# Side-chain replacements in a minibinder against a bacterial STAS/SEC14 domain-containing protein

The target is a bacterial STAS/SEC14 domain-containing protein.

Target sequence: MNPEIIYDSPFATLWYHHESKIIHHMAHEDYGAWESEEFRSMVMLGTRTMAERGAQKWLSDDRFSLSVNKEEFRWGAEHWFPDTIKAGWKHWAIVKPKHVIAQLNMEKAVKDYKAQGINAMFFSDVEKAMQWLEDQ

Starting binder sequence: SAKKLMEVLENDAEQLRELIDEYKASTSSANREYLMSVIELIIKDNPALIVVIEKMEERERAAQ

Folding the sequences together gives this model.
Amino acid sequence: MNPEIIYDSPFATLWYHHESKIIHHMAHEDYGAWESEEFRSMVMLGTRTMAERGAQKWLSDDRFSLSVNKEEFRWGAEHWFPDTIKAGWKHWAIVKPKHVIAQLNMEKAVKDYKAQGINAMFFSDVEKAMQWLEDQ
Amino acid sequence: SAKKLMEVLENDAEQLRELIDEYKASTSSANREYLMSVIELIIKDNPALIVVIEKMEERERAAQ
């Protein structure tokens, strides 16, 4: 019943929850900024796992995330989002970043992706985010 | 790393500068109130960003 760790690094951990079929990442507190290669590798592994396991749900625990530069924002919009939609993504729960600019970055991304049809909601609490996804 | 953290600081400063420019260009009273509240929150969260903006502007003037 424990979720499977599918990626683990100083910057983030990625789990797959077998029973609920949720892709779940958590940004770690102790490291300042994501390296581009690390960020891209982690999210694309989540995308592949979604396709392989028939999952449709992603929990982003971004409480400790820092801001995203324009290049990474563009890469996410041009590659990660469309590929993950193709993999079956339908429901996205986001636990909001504490860092103010990171929160604004995420709000912009979610607004753009919701306009393209993803069912997304913000939370301040990981447990509430998880429960919401399980109810979808 | 210190280099990566400096990159984040400069990215944050650039985003703050863009919001300030948007505030200056806005003619909507409601939008100006919103932008000012966001700008104030960002500065409160990290006051050093004003200094980073000043250094970025110095660098840009020297590069002309």

All structures here are computed models of target and binder together, and all binding outcomes are predictions from them rather than measurements.

## Trial 1: leucine 5 to serine, aspartate 45 to asparagine

In the starting binder, which serves as the parent sequence, Leu5 on helix 1 rests against target Gly32, and Asp45 on helix 2 against target Val100. With serine and asparagine in their places, predicted affinity decreases sharply, and the parent sequence is kept. The variant cannot be placed reliably on the target; losing leucine's nonpolar bulk may contribute.

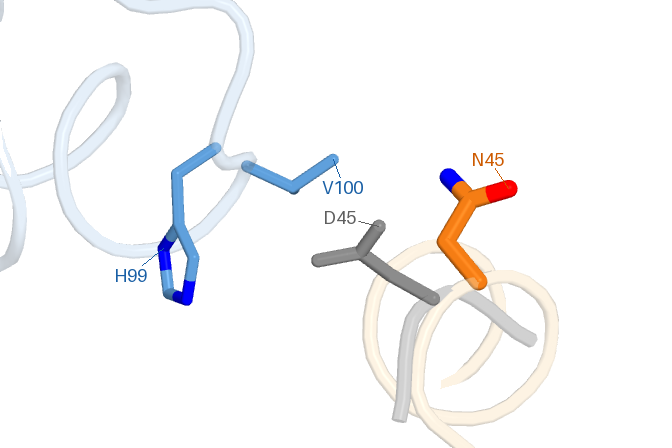
Binder aspartate 45 to asparagine near target His99 and Val100, with the old side chain gray, the new one orange and target residues blue. In every panel, a dashed line is a polar contact in that particular model; the text counts only contacts that most of the models share.

## Trial 2: leucine 5 to serine, asparagine 11 to glutamine

Serine again replaces Leu5 beside target Gly32, while Asn11, which touches target Asn69, gains a carbon. The variant comes out far behind in the prediction and is dropped. Its binding position is uncertain. Suspicion falls on the shared serine, although neither trial isolates it.

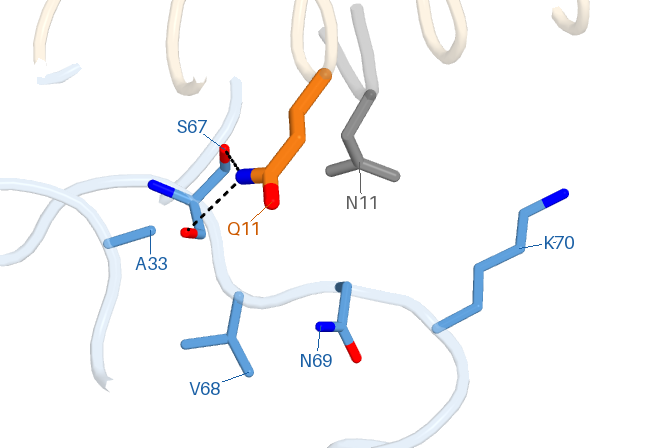
Binder asparagine 11 to glutamine, with target Ser67, Val68 and Asn69.

## Trial 3: leucine 41 to valine, aspartate 45 to leucine

Both helix 2 replacements lie near target Val100, which Leu41 grazes and Asp45 rests against. Together they are predicted to destabilize the complex greatly, and neither is kept. No dependable arrangement emerges, but a nonpolar neighbor apparently does not guarantee that leucine suits position 45.

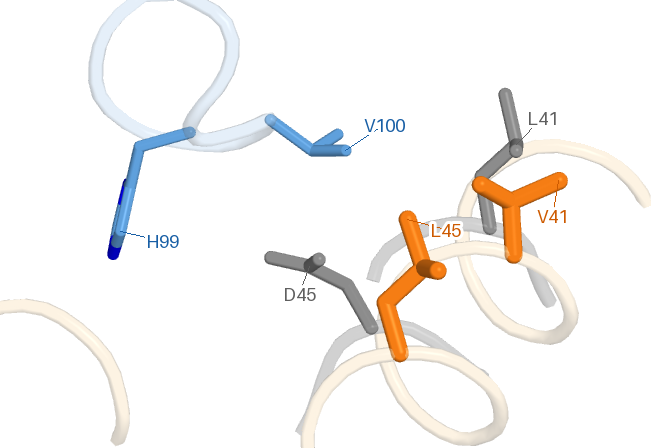
Binder leucine 41 to valine and aspartate 45 to leucine, beside target His99 and Val100.

## Trial 4: leucine 5 to tyrosine, glutamate 18 to tyrosine

Tyrosines replace Leu5, next to target Gly32, and Glu18, which forms a salt bridge with target Lys70. The result is a poorer predicted binder, so the parent sequence stands. Tyr5 meets target Leu66 instead, Tyr18 finds no lasting partner, and binder Asn11 loses target Asn69. The missing charge pair plausibly outweighs the new packing.

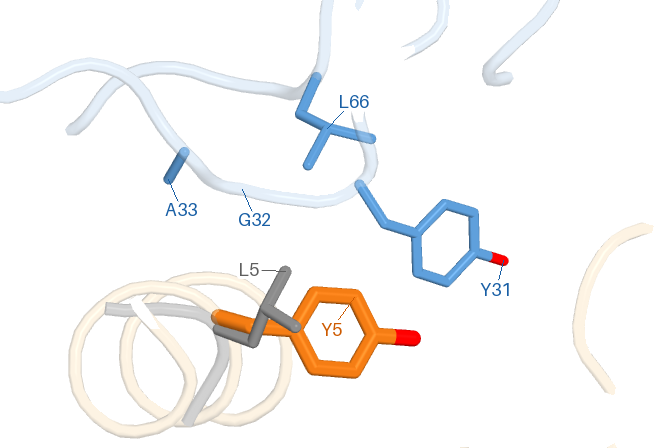
Binder leucine 5 to tyrosine, with target Gly32 and Leu66.

## Trial 5: aspartate 12 to asparagine, glutamate 18 to leucine

This trial removes two charges from helix 1. Asp12 hydrogen-bonds to target Ser67 and His99 and lies against Ile101, while binder Glu18 pairs with target Lys70. Predicted affinity decreases steeply, and the variant is discarded. Its contacts are unresolved, but leucine cannot form a salt bridge, and asparagine may accept hydrogen bonds less well than aspartate.

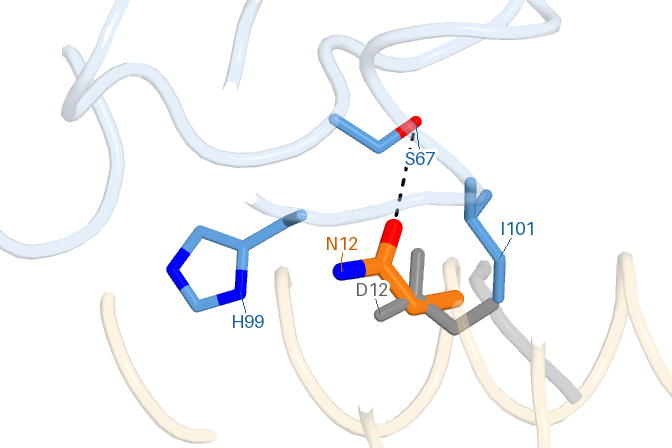
Binder aspartate 12 to asparagine, among target Ser67, His99 and Ile101.

## Trial 6: lysine 4 to leucine, aspartate 12 to phenylalanine

Lys4, early in helix 1, lies along target Ala33 and Trp34 and hydrogen-bonds to the latter's backbone. It becomes leucine, while phenylalanine replaces Asp12, the partner of target Ser67 and His99. The modelled interface deteriorates severely, and the parent sequence is retained. The model offers no trustworthy placement, perhaps because neither new side chain can supply those hydrogen bonds.

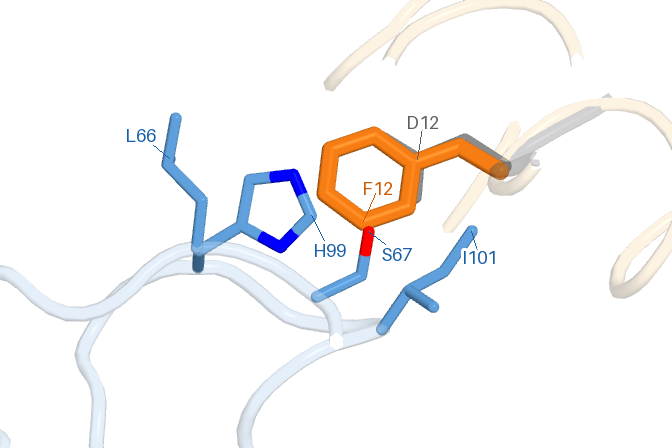
Binder aspartate 12 to phenylalanine, overlaid on the parent's pose near target Leu66, Ser67, His99 and Ile101.

## Trial 7: lysine 4 to threonine, aspartate 12 to phenylalanine

Phenylalanine again replaces Asp12 by target Ser67 and His99, now with threonine replacing Lys4 by target Ala33 and Trp34. This variant also comes out far behind in the prediction and is set aside. Its geometry is unclear. Similar outcomes with polar and nonpolar residues at position 4 suggest that the ring fits poorly, though both variants also lack the lysine.

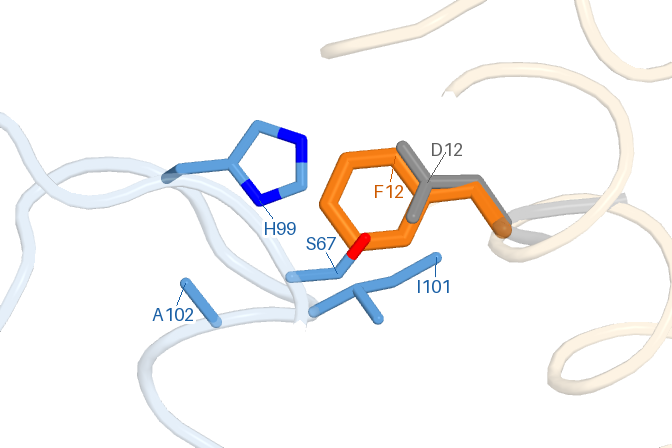
Binder aspartate 12 to phenylalanine, overlaid on the parent's pose near target Ser67, His99, Ile101 and Ala102.

## Trial 8: glutamine 15 to arginine, glutamate 18 to arginine

Arginines replace Gln15, which hydrogen-bonds to target Asn105, and Glu18, which pairs with target Lys70. The variant is a much poorer predicted binder and is not pursued. No convincing complex is modelled; repulsion between the added positive charges and target Lys70 is a reasonable inference.

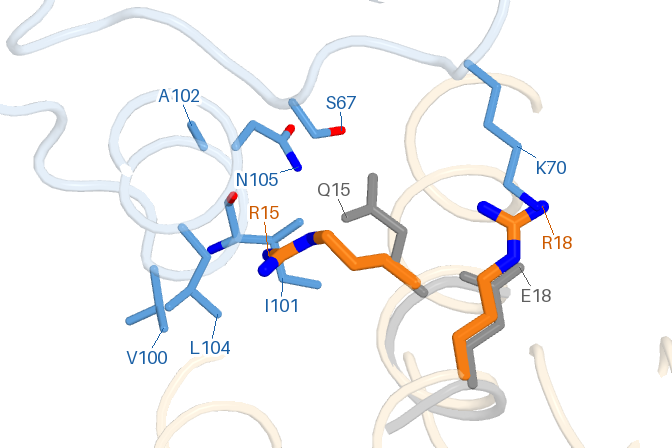
Binder glutamine 15 to arginine and glutamate 18 to arginine, overlaid on the parent's pose near target Lys70 and Asn105.

## Trial 9: asparagine 11 to aspartate, isoleucine 42 to valine

Asn11, against target Asn69, acquires a charge, and Ile42 on helix 2, against target Ile101 and Leu104, loses a carbon. Predicted affinity decreases greatly, leaving the parent sequence in place. The new contacts cannot be assigned. Thinner hydrophobic packing or loss of the amide's hydrogen-bond donor could be responsible.

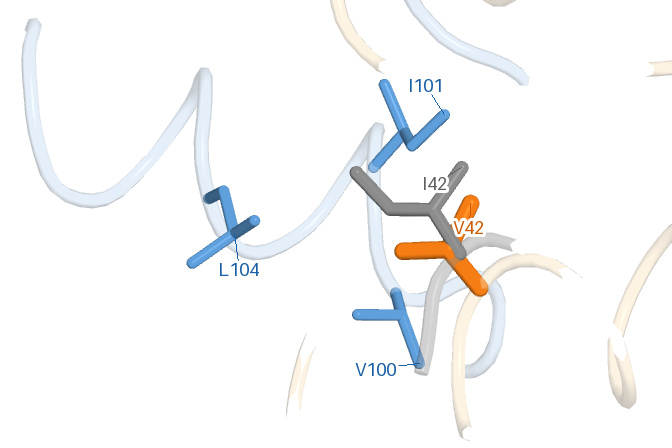
Binder isoleucine 42 to valine, facing target Val100, Ile101 and Leu104.

## Trial 10: lysine 4 to isoleucine, aspartate 12 to asparagine

Isoleucine replaces Lys4 along target Ala33 and Trp34, and asparagine replaces Asp12 at target Ser67 and His99. The pair is predicted to destabilize the complex markedly and is dropped. The binder's orientation is uncertain. Every variant lacking Asp12 fares similarly, which suggests that its carboxylate matters, although each carries a second replacement.

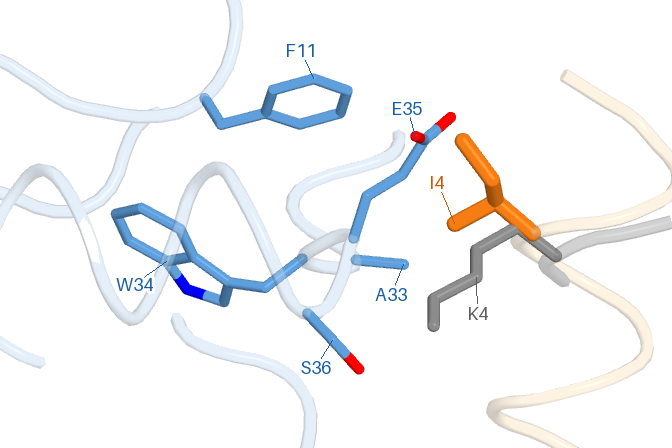
Binder lysine 4 to isoleucine, near target Ala33, Trp34 and Glu35.

## Trial 11: glutamate 40 to lysine, leucine 41 to glutamine

On helix 2, Glu40, with no persistent target contact, reverses charge, and Leu41, which brushes target Val100, turns polar. The variant comes out behind in the prediction and is not kept. It has no reliable placement, and the sparse original contacts do not explain the result.

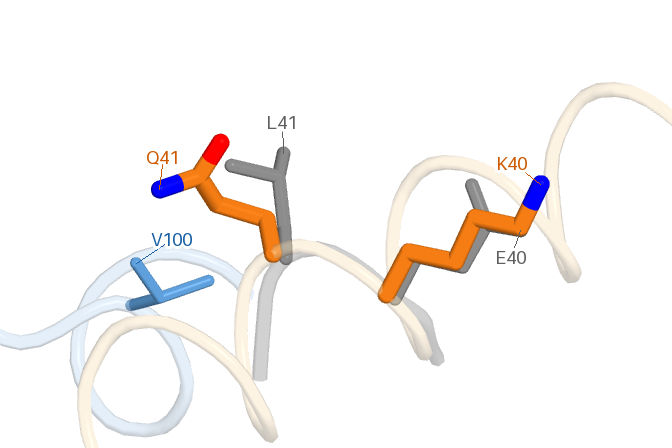
Binder glutamate 40 to lysine and leucine 41 to glutamine, with target Val100.

## Trial 12: lysine 4 to isoleucine, asparagine 11 to histidine

Lys4, beside target Ala33 and Trp34, becomes isoleucine, and Asn11, beside target Asn69, becomes histidine. The modelled interface deteriorates sharply, so the parent sequence remains. How this variant sits is unresolved. Branched isoleucine may lack lysine's reach, or the histidine ring may crowd the target loop.

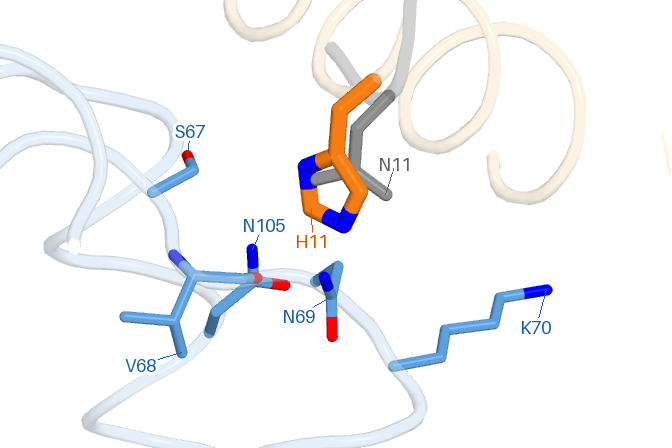
Binder asparagine 11 to histidine, beside target Ser67, Val68 and Asn69.

## Trial 13: lysine 4 to methionine, asparagine 31 to aspartate

Methionine replaces Lys4 at target Ala33 and Trp34, and aspartate replaces Asn31, a helix 2 residue without a regular target partner. Predicted affinity increases, and this variant becomes the parent sequence. Met4 lies against target Tyr31, Ala33 and Glu35, and binder Gln15 gains a hydrogen bond to the backbone of target Val68. A long, flexible side chain may suit position 4. Binder Asp31 makes no steady contact but could contribute indirectly.

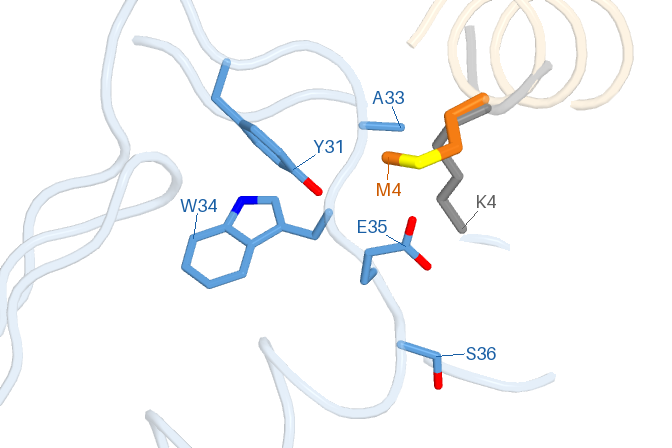
Binder lysine 4 to methionine, with target Tyr31, Ala33 and Glu35.

## Trial 14: methionine 4 to phenylalanine, leucine 19 to tyrosine

Aromatic rings replace Met4, against target Tyr31, Ala33 and Glu35, and Leu19, which only skims target Leu104 from helix 1. The modelled interface improves, and both replacements are carried forward. Phe4 covers target Ala33, Trp34 and Glu35, while Tyr19 presses on target Leu104 and hydrogen-bonds to target Lys108. Binder Asp45 also gains a hydrogen bond to the backbone of target Val100. Tyrosine's longer reach probably helps, though its effect is not isolated.

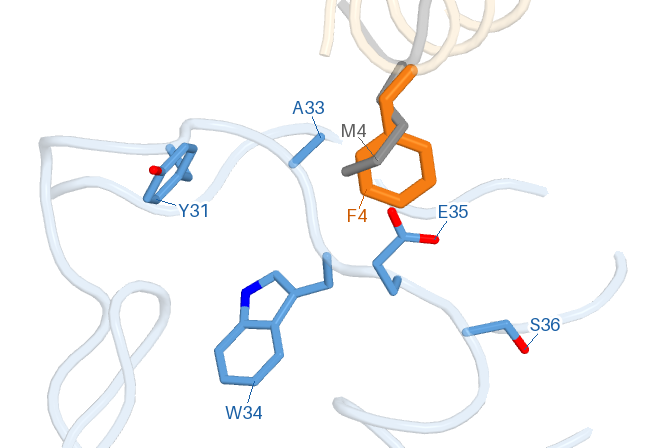
Binder methionine 4 to phenylalanine, with target Ala33, Trp34 and Glu35.

## Trial 15: valine 8 to threonine, glutamate 18 to histidine

On helix 1, threonine replaces Val8 against target Leu66, and histidine replaces Glu18 opposite target Lys70. The variant is a far poorer predicted binder and is discarded. Thr8 still meets target Leu66, but His18 holds no contact, and binder Phe4 loses target Ala33. The broken salt bridge and a hydroxyl at a nonpolar contact are both likely costs.

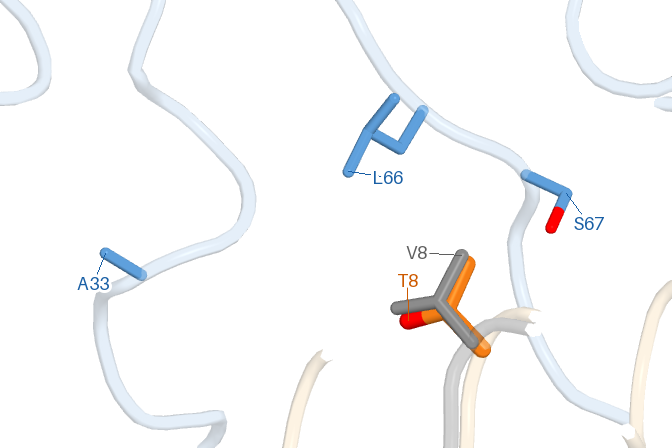
Binder valine 8 to threonine, near target Ala33, Leu66 and Ser67.

## Trial 16: valine 8 to tyrosine, isoleucine 42 to valine

Val8, on target Leu66, is enlarged, and Ile42, on target Ile101 and Leu104, is shortened. Predicted affinity decreases, and the parent sequence stays. Tyr8 keeps target Leu66 and adds Ala33 and a hydrogen bond to the Trp34 backbone, whereas Val42 reaches only target Ile101. Losing target Leu104 may outweigh these additions, or the ring may be awkward to accommodate.

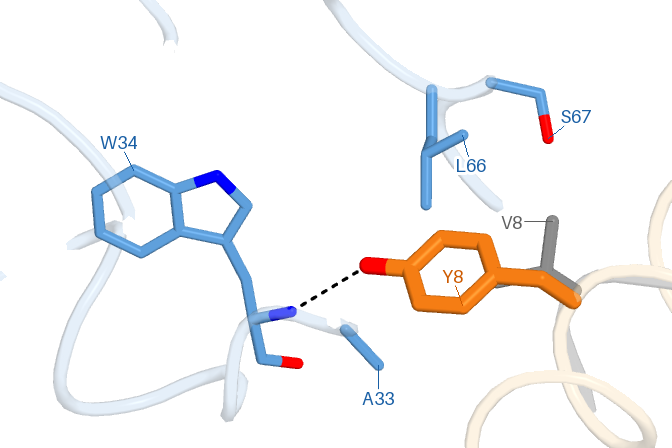
Binder valine 8 to tyrosine, near target Ala33, Trp34 and Leu66.

## Trial 17: phenylalanine 4 to lysine, aspartate 45 to glutamine

Phe4, over target Ala33, Trp34 and Glu35, returns to lysine. Glutamine replaces Asp45, which touches target Val100 and hydrogen-bonds to its backbone. The pair is predicted to stabilize the complex and enters the parent sequence. Lys4 keeps the ring's neighbors, while Gln45 hydrogen-bonds to the backbones of target Lys98 and Val100 and rests against His99 and Val100. The gain plausibly reflects a longer side chain whose amide both donates and accepts hydrogen bonds, although lysine may contribute.

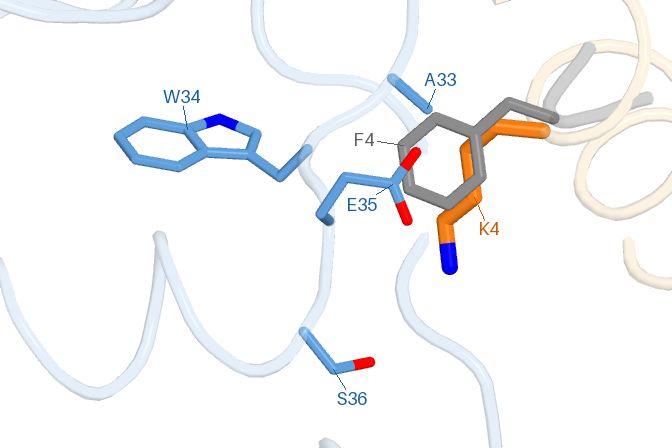
Binder phenylalanine 4 to lysine, along target Ala33, Trp34 and Glu35.

## Trial 18: asparagine 11 to arginine, glutamine 45 to glutamate

Arginine replaces Asn11, which now hydrogen-bonds to target Ser67 and the Val68 backbone besides touching Asn69. Glutamate replaces Gln45 at the backbone of target Lys98 and Val100. The variant comes out far behind in the prediction and is dropped. Arg11 contacts target Ser67 and Asn69 but loses Val68, and Glu45 loses target Lys98. Binder Lys4 gains a salt bridge to target Glu35 but leaves Trp34. The lost backbone bonds probably matter, and glutamate lacks the donor that glutamine presumably offers target Lys98.

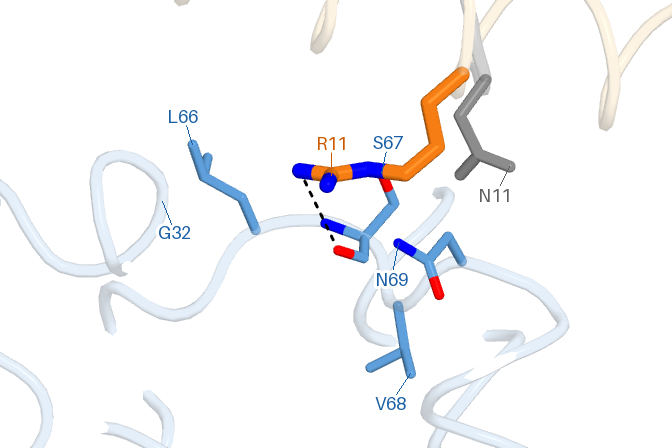
Binder asparagine 11 to arginine, with target Ser67, Val68 and Asn69.

## The resulting design and what the predictions favor

The best design is that of trial 17, a far better predicted binder than the start. It carries leucine 19 to tyrosine, asparagine 31 to aspartate and aspartate 45 to glutamine.

Final binder sequence: SAKKLMEVLENDAEQLREYIDEYKASTSSADREYLMSVIELIIKQNPALIVVIEKMEERERAAQ

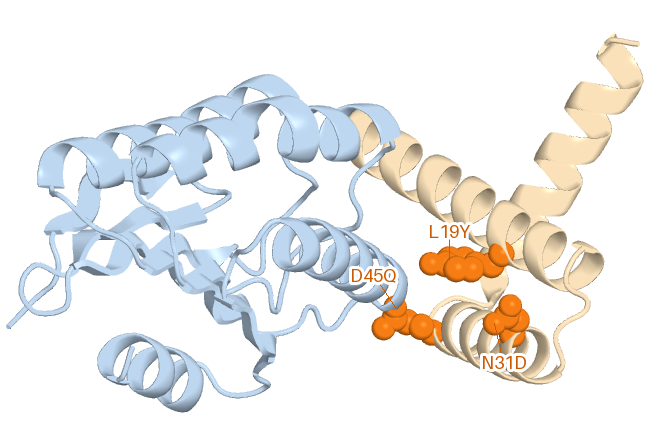
The whole final complex, with the target pale blue, the binder pale orange and side chains that differ from the start as orange spheres.

Because replacements come in pairs, preferences at single positions remain inferences. On helix 1, the predictions favor a specific polar face: Asn11 against target Ser67, Val68 and Asn69, Asp12 against target Ser67 and His99, Gln15 against target Val68 and Asn105, and acidic Glu18 opposite target Lys70.

They also favor nonpolar packing, with Val8 on target Leu66, Leu41 on target Val100, Ile42 on target Ile101, and Tyr19, Val38 and Ile42 around target Leu104. Binder position 4 accommodates lysine, methionine or phenylalanine, and position 45 appears best served by glutamine, an amide long enough to bond to the target backbone at Lys98 and Val100.

The predictions argue against removing the binder's charges at positions 12 and 18, exchanging Leu5 or Asn11, shortening Ile42, making position 8 polar or bulky, and turning Gln45 into an acid.